Engineer: The target is a KTSC domain-containing protein from Sphingomonas: MRPKRLNSSIIDRVVFDDDAQTLLISFKQSGRYLYSGVPRAIYDALGKAASAGTYFNQCIKGQFPCRPERRRHRPGG

The starting antibody Fv, with heavy chain (HC) and light chain (LC) each numbered sequentially, is: VH: DVQLQESGPSLVKPSQTLSLTCSVTGDSISKFRYSWIRKFPGNRLEYMGYVFDKDDINYNPSLKSRISITRDTSKNQYYLDLNSVTTEDTATYYCANLARGYWGQGTLVTVSA VL: DIVLTQSPATLSVTPGNSVSLSCRASQSLIGLVHWYQQKSHESPRLLIKATNDRVSGIPSRFSGSGSGTDFTLSINSVETEDFGMYFCQQGHGGHYTFGGGTKLEIK

Co-folded model of the target and the binder:
């Protein structure tokens, strides 16, 4: 799924995987977190929100299983 | 499996503080918002509030002057204190993880002189 | 506060028939609606999350729809185990509210 940039002071971009029901959130200052069990409707609402950061704090934070996303290993890097 | 269990007194006198404990097994309470909900006689549900961490606690505005929800992550427990109770606080009290649909069995608390 | 008004308060139905339960919000929701079933002497059971996402293990005869202020729980071919209370719930602004409930009972 393609990354989507959001209008937010705390969120850089999100990637939603509809088959896995996962939402990967890249935060501007705290890294990336993978949220599981996220309905598509939540992802759609996040993308439509006037403030994606506010929507995250109200409707996502603390409500879905999440884990830090490890940085990808880069050969020769 | 995640299990939630309410514990505390079944009878509280008016003007006292109602204090309940929710014990959670199968998951860490630090990972999710955990809530208190009550059901009145007549089957009306009222959301009371949640705790997530020290900076993310939310209370029903109608209860805000008398409610406190706290947690102890080392015991994997969270707590309800409701001050200055009246007979109108008689209800079945539930602890819950609403987003994941996990509920305790509920505990009936009667407020009576 | 956002008020959720459920209608009807009581719905009498013969098993095998289909029904729709209404939940109306006092203002447009950017958050979504969740649906719960509660049978006598049991804890509430989550049926539908996020308006239309049926929880794993919930029979396919249950479905949810709606947007804005109007939301619906539909039950195709009601079975005897479906009788009980149904509540809608929303979490707009982090402040959750429940509807007043609809009692589904045998006709």
């Amino acid at each position: 799924m393609r990354p989507k940039r959001l209008n937010s002071s705390i969120i850089d971009r999100v990637v939603f995987d509809d088959d896995a029901q996962t939402l990967l959130i890249s935060f501007k200052q705290s890294g990336r977190y993978l949220y599981s069990g996220v309905p598509r409707a939540i992802y759609d609402a996040l993308g439509k929100a006037a403030s994606a950061g506010t929507y995250f704090n109200q409707c996502i934070k603390g409500q879905f299983p999440c884990r830090p996303e490890r940085r990808r290993h880069r050969p020769g890097g | 499996d995640v299990q939630l269990q309410e514990s505390g007194p079944s009878l509280v006198k008016p003007s006292q503080t109602l204090s309940l404990t929710c014990s959670v097994t199968g998951d860490s309470i630090s990972k999710f918002r955990y809530s208190w909900i009550r059901k009145f006689p007549g089957n009306r549900l009222e959301y009371m509030g949640y705790v997530f961490d020290k900076d993310d606690i939310n209370y029903n505005p109608s209860l805000k002057s008398r409610i406190s929800i706290t947690r102890d992550t080392s015991k994997n427990q969270y707590y309800l204190d409701l001050n200055s109770v009246t007979t109108e606080d008689t209800a079945t009290y539930y602890c819950a993880n609403l987003a994941r649909g996990y509920w305790g069995q509920g505990t009936l608390v009667t407020v009576s002189a | 506060d956002i008020v959720l008004t459920q209608s009807p308060a009581t719905l009498s139905v013969t098993p095998g028939n289909s029904v729709s339960l209404s939940c109306r919000a006092s203002q447009s929701l950017i958050g979504l609606v969740h649906w719960y079933q509660q049978k006598s002497h049991e804890s509430p059971r989550l049926l539908i999350k996020a308006t239309n996402d049926r929880v794993s293990g919930i029979p396919s005869r249950f479905s949810g729809s709606g947007s804005g202020t109007d939301f619906t729980l539909s039950i195709n071919s009601v079975e005897t185990e479906d009788f009980g209370m149904y509540f809608c719930q929303q979490g707009h602004g982090g402040h959750y509210t429940f509807g007043g409930g609809t009692k589904l009972e045998i006709k």

Where does it sit?

Analyst: The HC covers the target's Asn57 to Pro65, running from a helix into a loop. The LC lies against target Pro39, Ala41 and Ile42 and reaches Gln63. All structures and binding effects here are model predictions, not experimental findings.

Engineer: How do LC p.Leu32Asn and p.Thr51Ile affect the bound state?

Analyst: They are predicted to destabilise it. LC position 32 leaves the target's nonpolar Ala41 and Ile42 for Cys59, while position 51 makes no lasting contact either way. LC Ile30 gains a backbone hydrogen bond to target Tyr55 and LC Ala50 reaches Ile42, so the contacts give no clear cause.

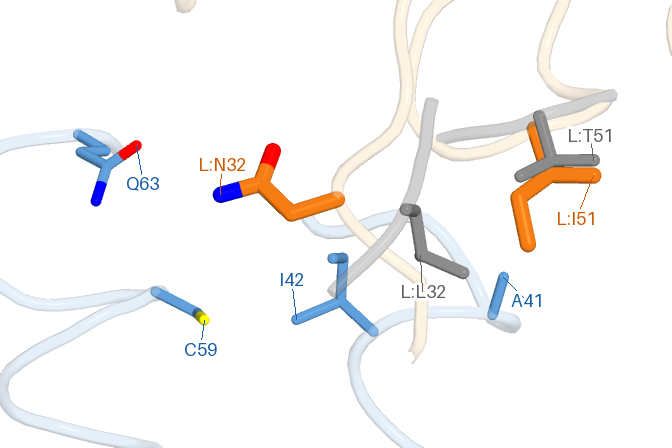
LC p.Leu32Asn and p.Thr51Ile with target Ala41, Ile42, Cys59 and Gln63, with old side chains gray, new ones orange and target residues blue. Here and below, any dashes link polar atoms that lie close in one sampled model; the discussion ignores those that don't recur across predictions.

Engineer: Would HC p.Phe32Arg with LC p.Leu32Gly mature affinity?

Analyst: No, predicted affinity erodes sharply, and the mutant has no reliable placement. HC Phe32 lies against target Gln63, Phe64 and Pro65. Swapping its ring for a charge while removing the LC leucine side chain probably strips nonpolar contact from both chains.

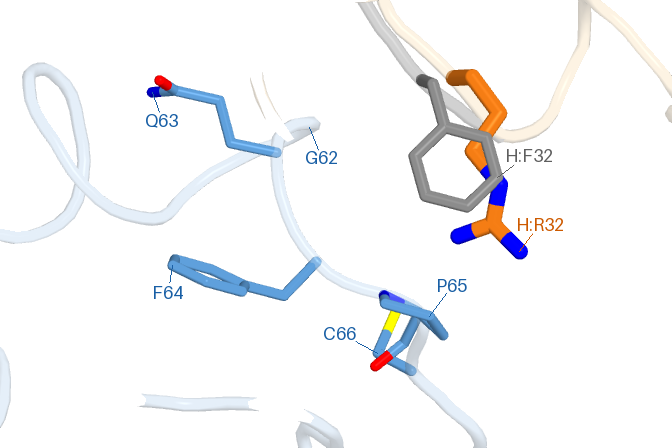
HC p.Phe32Arg, laid onto the earlier pose, with target Gly62 to Cys66.

Engineer: Compared with the best design so far, do HC p.Arg33Tyr and p.Phe52Ala improve binding?

Analyst: No, predicted binding declines steeply, leaving no trustworthy pose. HC Arg33 hydrogen-bonds to the backbone of target Asn57, Gln58 and Lys61, which tyrosine is poorly equipped to imitate. Alanine also lacks the ring that HC Phe52 rests on target Lys61 and Gly62. Either loss could be responsible.

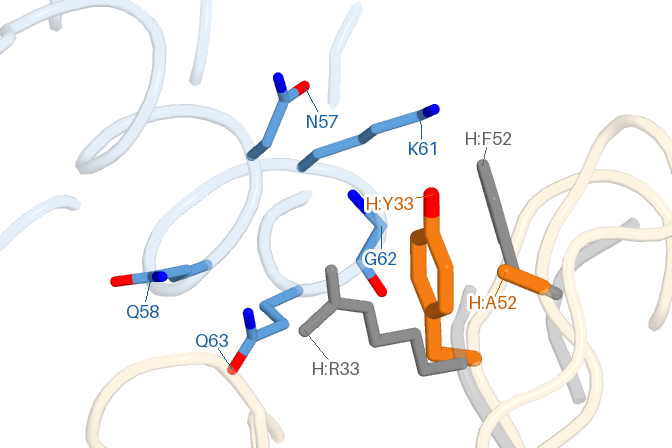
HC p.Arg33Tyr and p.Phe52Ala, laid onto the earlier pose, with target Asn57, Gln58 and Lys61 to Gln63.

Engineer: Would HC p.Arg33Val with LC p.Asp53Ala be worth keeping?

Analyst: No, modelled binding falls far, and the pose is again uncertain. Valine's side chain cannot donate hydrogen bonds as arginine's does. That seems the likelier cause, although the CDR-L2 residue against target Pro39 changes too.

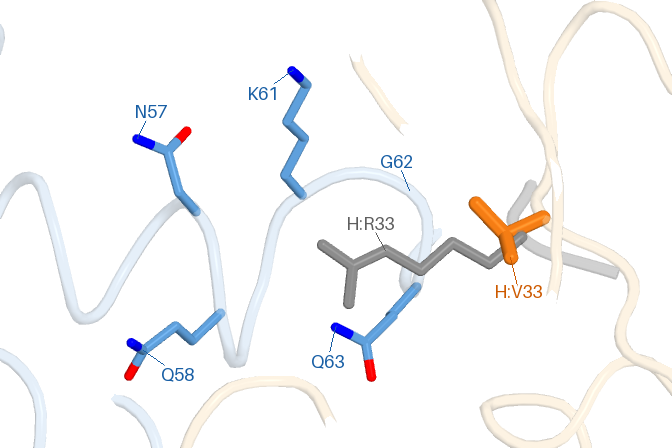
HC p.Arg33Val, laid onto the earlier pose, with target Asn57, Gln58 and Lys61 to Gln63.

Engineer: Do HC p.Phe32Leu and p.Ala99Asp, with LC p.Asn52Ser and p.Gly93Lys, undermine the existing fit?

Analyst: Yes, severely, with no dependable complex predicted. The HC mutations remove a ring and add a charge where the binder meets target Gln63, perhaps spoiling that packing. The original LC residues only graze target Ala41 and Gln58, but no mutation is tested alone.

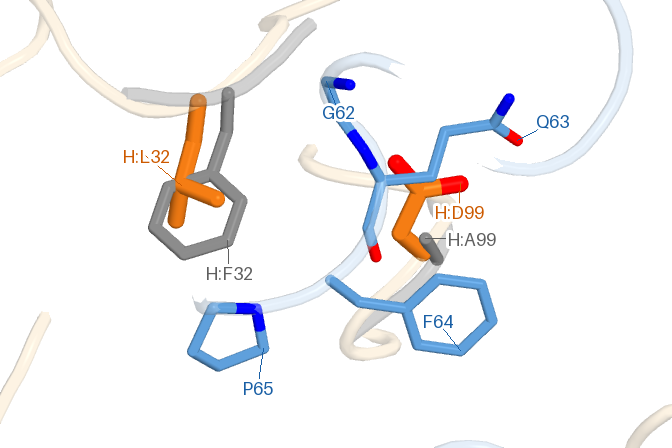
HC p.Phe32Leu and p.Ala99Asp, laid onto the earlier pose, with target Gly62 to Pro65.

Engineer: What do HC p.Phe32Asn and LC p.Gly91Leu do to the bound state?

Analyst: It is predicted to be greatly destabilised, with no settled pose. Small, polar asparagine is probably a poor partner for target Phe64 and Pro65. Leucine may also crowd target Gln58 and Cys59, which LC Gly91 just brushes.

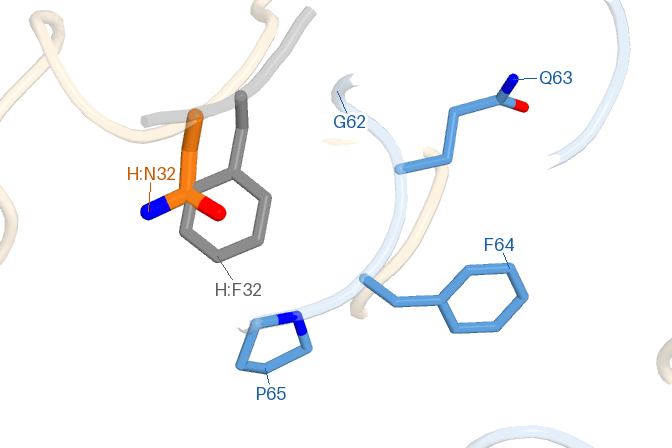
HC p.Phe32Asn, laid onto the earlier pose, with target Gly62 to Pro65.

Engineer: Are HC p.Arg100Lys and LC p.Gly93Gln affinity-maturing?

Analyst: No, computed affinity erodes. HC position 100 loses a faint contact with target Gln63 and still skims Pro65. LC Gln93 gains a backbone hydrogen bond to target Gln58, and HC Asp53 forms a salt bridge with target Lys61. These changes don't account for the decline.

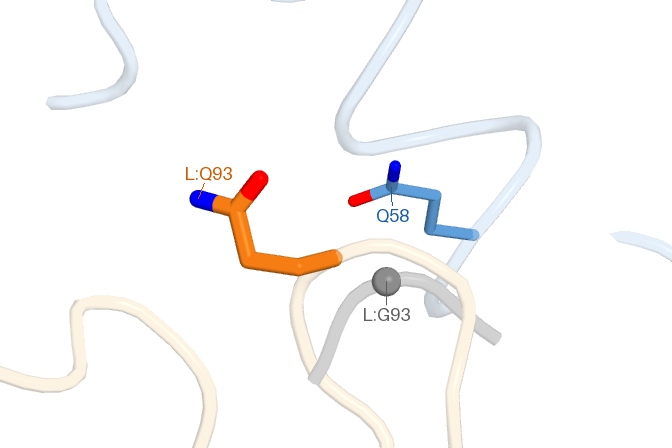
LC p.Gly93Gln with target Gln58.

Engineer: Does binding improve with HC p.Ala99Met plus LC p.Gly31Ala, p.Leu32Asn and p.His92Glu?

Analyst: Yes, predicted binding improves, and this mutant becomes the best design so far. In CDR-H3, the longer, nonpolar Met99 reaches target Phe64 as well as Gln63. LC Ala31 settles against target Ala41 as LC Asn32 moves to Cys59, LC Ala50 picks up Ile42, and LC Glu92 grazes Gln58 and Cys59. Asn32 also appears in the first mutant, so its effect may depend on neighbours, with Ala31 covering ground the leucine vacates.

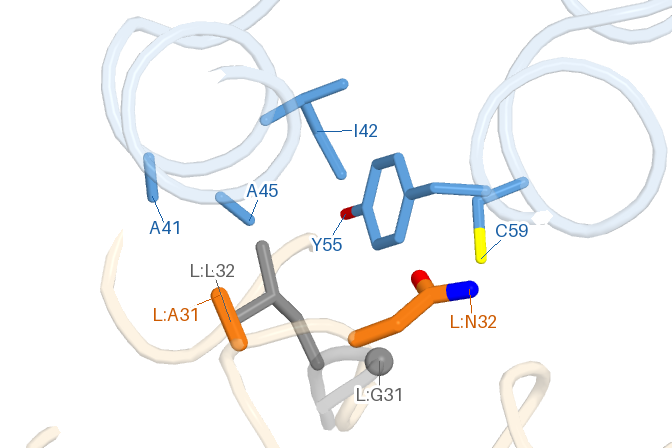
LC p.Leu32Asn and p.Gly31Ala with target Ala41, Ile42, Ala45, Tyr55 and Cys59.

Engineer: On that background, are HC p.Phe32Trp and LC p.Ile30Tyr, p.Ala31Tyr and p.Gly94His worth adopting?

Analyst: No, binding is expected to decline heavily. HC Trp32 and LC Tyr31 keep the same partners, LC Tyr30 adds target Ala49, and LC His94 loses a light touch on Gln58. So little contact is lost that the cause is unclear, though four bulkier side chains may strain the fit.

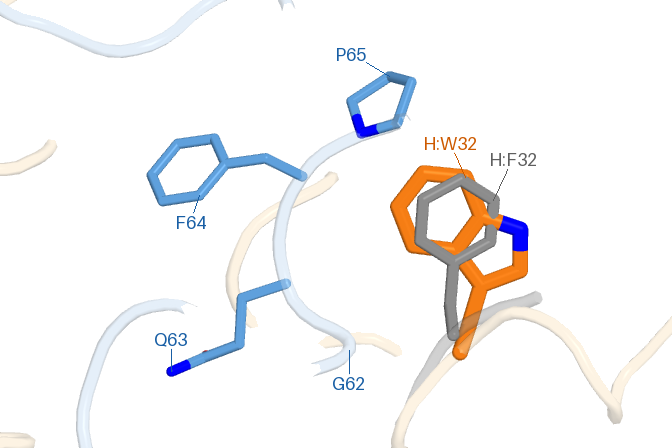
HC p.Phe32Trp with target Gly62 to Pro65.

Engineer: Do LC p.Ile30Gly and p.Glu92His undermine the best design so far?

Analyst: Yes, they are predicted to weaken it. LC Ile30 rests on target Ala45 and Tyr55, and glycine loses both. LC His92 only skims target Tyr55, Gln58 and Cys59. The missing hydrophobic side chain in CDR-L1 is the more plausible cause.

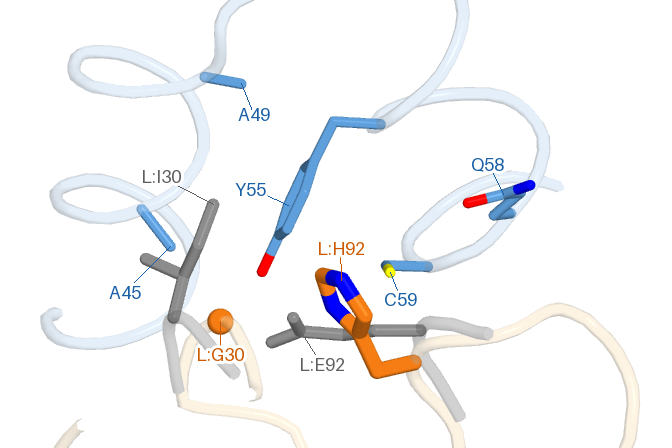
LC p.Ile30Gly and p.Glu92His with target Ala45, Ala49, Tyr55, Gln58 and Cys59.

Engineer: How would you characterise the impact of HC p.Asp56Lys and LC p.Gly93Ile?

Analyst: The modelled bound state is stabilised, and both carry forward. HC position 56 gives up its packing and salt bridge with target Lys61, but HC Asp53 takes over the bridge. LC Ile93 only brushes target Gln58, while LC Gly91 gains a backbone hydrogen bond to it and LC Glu92 packs against Tyr55. The benefit may come indirectly, from a better-seated CDR-L3.

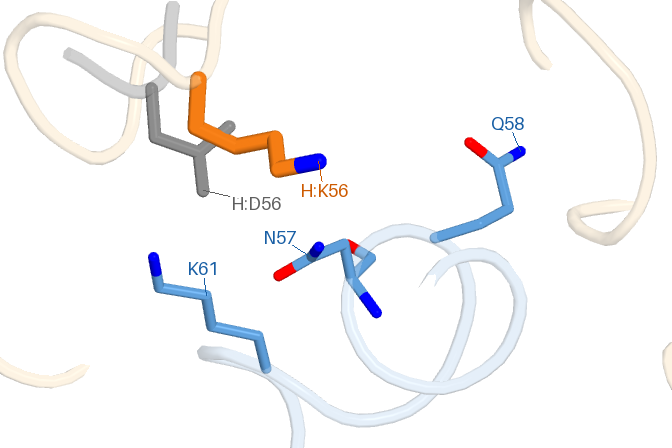
HC p.Asp56Lys with target Asn57, Gln58 and Lys61.

Engineer: Would HC p.Phe32His, p.Arg33His and p.Lys56Asn, with LC p.Asn52Leu, mature affinity?

Analyst: No, predicted affinity drops greatly. HC His33 keeps the backbone pairing with target Gly62 but loses the hydrogen bonds to Asn57, Gln58 and Lys61. HC His32 merely grazes target Phe64 and Pro65, LC Leu52 leaves Ala41, and LC Gly91 loses its bond to Gln58. New bonds from HC Asn56 to target Asn57 and LC Tyr96 to Gln58 apparently cannot compensate.

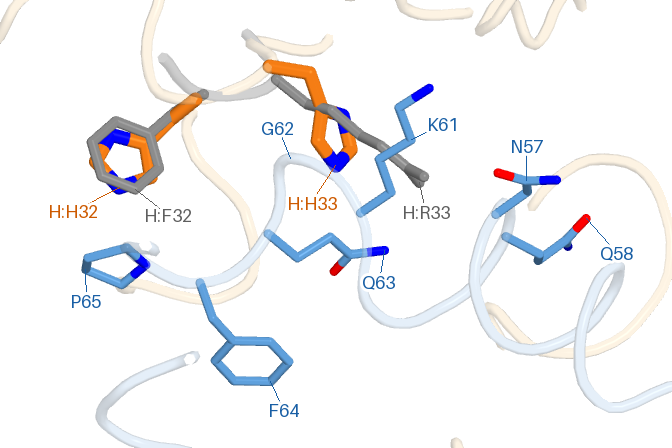
HC p.Arg33His and p.Phe32His with target Asn57, Gln58 and Lys61 to Pro65.

Engineer: Does the mutant with LC p.Asn52Leu and p.Glu92Trp bind better?

Analyst: No, computed binding declines. LC Trp92 keeps target Tyr55 and Cys59 and adds Thr54 and Gln58, including a backbone hydrogen bond to Gln58. LC Leu52 loses only a faint touch on Ala41. The interface broadens, so the contacts leave this unexplained.

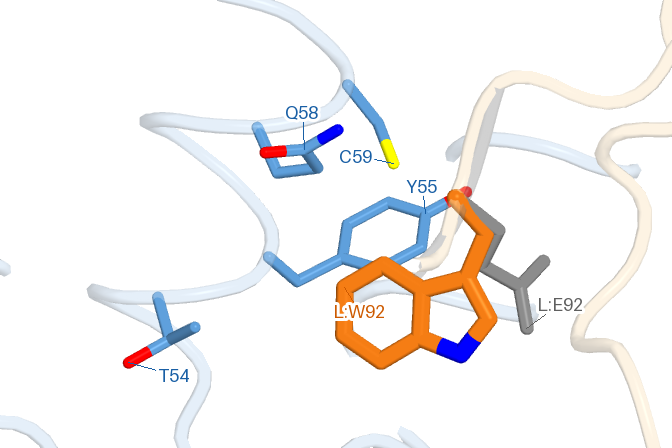
LC p.Glu92Trp with target Thr54, Tyr55, Gln58 and Cys59.

Engineer: Would LC p.Ile30Leu and p.Asp53Thr be worth keeping?

Analyst: Yes, predicted binding improves, giving a new best design so far. LC Ile30 by now touches target Ala45 and Ala49, and leucine, branching farther out, adds Tyr55. LC Thr53 stays against target Pro39, whose nonpolar ring may prefer an uncharged neighbour. Either could help, and the gain comes despite losing the salt bridge from HC Asp53 to target Lys61.

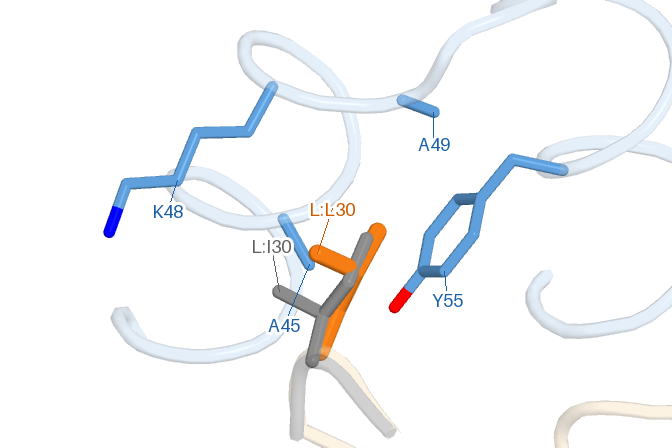
LC p.Ile30Leu with target Ala45, Lys48, Ala49 and Tyr55.

Engineer: Do HC p.Arg33Lys and p.Lys54Glu, with LC p.Ala31Gly and p.Thr53Asp, undermine that design?

Analyst: Yes, binding is expected to weaken. HC Lys33 retains arginine's partners, and HC position 54 stays off the target. LC Gly31 loses target Ala41, LC Asn32 loses a hydrogen bond to Tyr55, and a charge returns beside Pro39. Those LC changes may outweigh the restored Lys61 salt bridge and a new bond from LC Tyr96 to target Gln58, though HC Lys33 could also contribute.

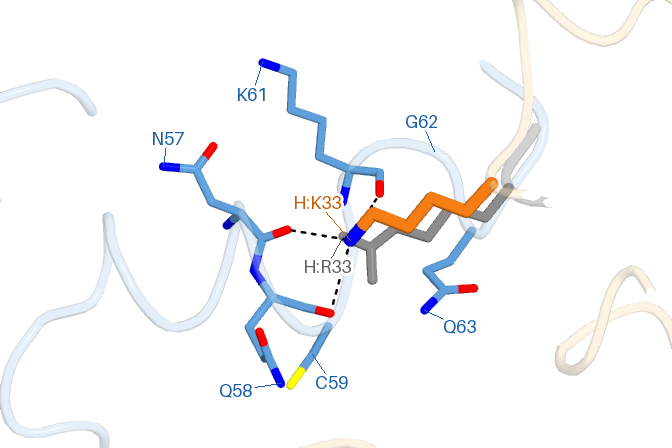
HC p.Arg33Lys with target Asn57 to Cys59 and Lys61 to Gln63.

Engineer: Which design is best overall?

Analyst: It carries HC p.Asp56Lys and p.Ala99Met with LC p.Ile30Leu, p.Gly31Ala, p.Leu32Asn, p.Asp53Thr, p.His92Glu and p.Gly93Ile. It is predicted to bind far better than the start, with a confidently modelled interface.

Its sequence is: VH: DVQLQESGPSLVKPSQTLSLTCSVTGDSISKFRYSWIRKFPGNRLEYMGYVFDKDKINYNPSLKSRISITRDTSKNQYYLDLNSVTTEDTATYYCANLMRGYWGQGTLVTVSA VL: DIVLTQSPATLSVTPGNSVSLSCRASQSLLANVHWYQQKSHESPRLLIKATNTRVSGIPSRFSGSGSGTDFTLSINSVETEDFGMYFCQQGEIGHYTFGGGTKLEIK

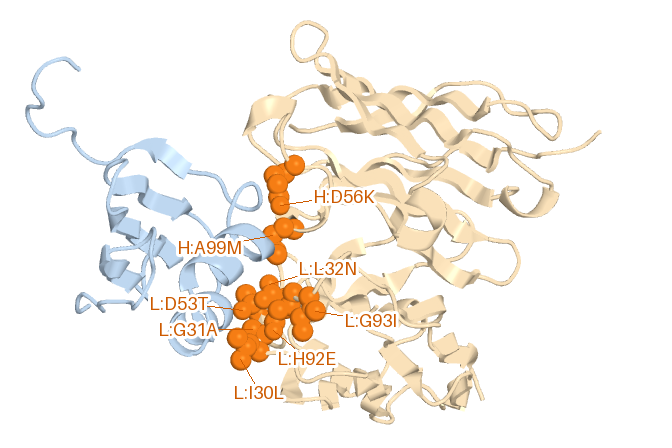
The whole final complex, target pale blue and binder pale orange, with side chains that differ from the start as orange spheres.

Engineer: What does this target want from a binder?

Analyst: The predictions favor a long, positive hydrogen-bond donor, preferably arginine, at HC position 33, facing the backbone of target Asn57, Gln58 and Lys61. Around it they favor hydrophobic packing: HC Phe32 on target Phe64 and Pro65, HC Phe52 on Lys61 and Gly62, and HC Met99 on Gln63 and Phe64.

On the LC, they favor aliphatic Leu30 against target Ala45, Ala49 and Tyr55, small Ala31 against Ala41, and Ala50 and neutral Thr53 beside Pro39. LC Asn32 and Glu92 meet target Tyr55 and Cys59, the backbones of LC Gly91 and Gly94 hydrogen-bond to Gln58, and LC Tyr96 bonds to Gln63.

They argue against replacing HC Phe32, removing the CDR-L1 side chains, adding several bulky rings together, or prizing a salt bridge to target Lys61 for its own sake. Every mutant combines mutations, so each single-position preference remains an inference.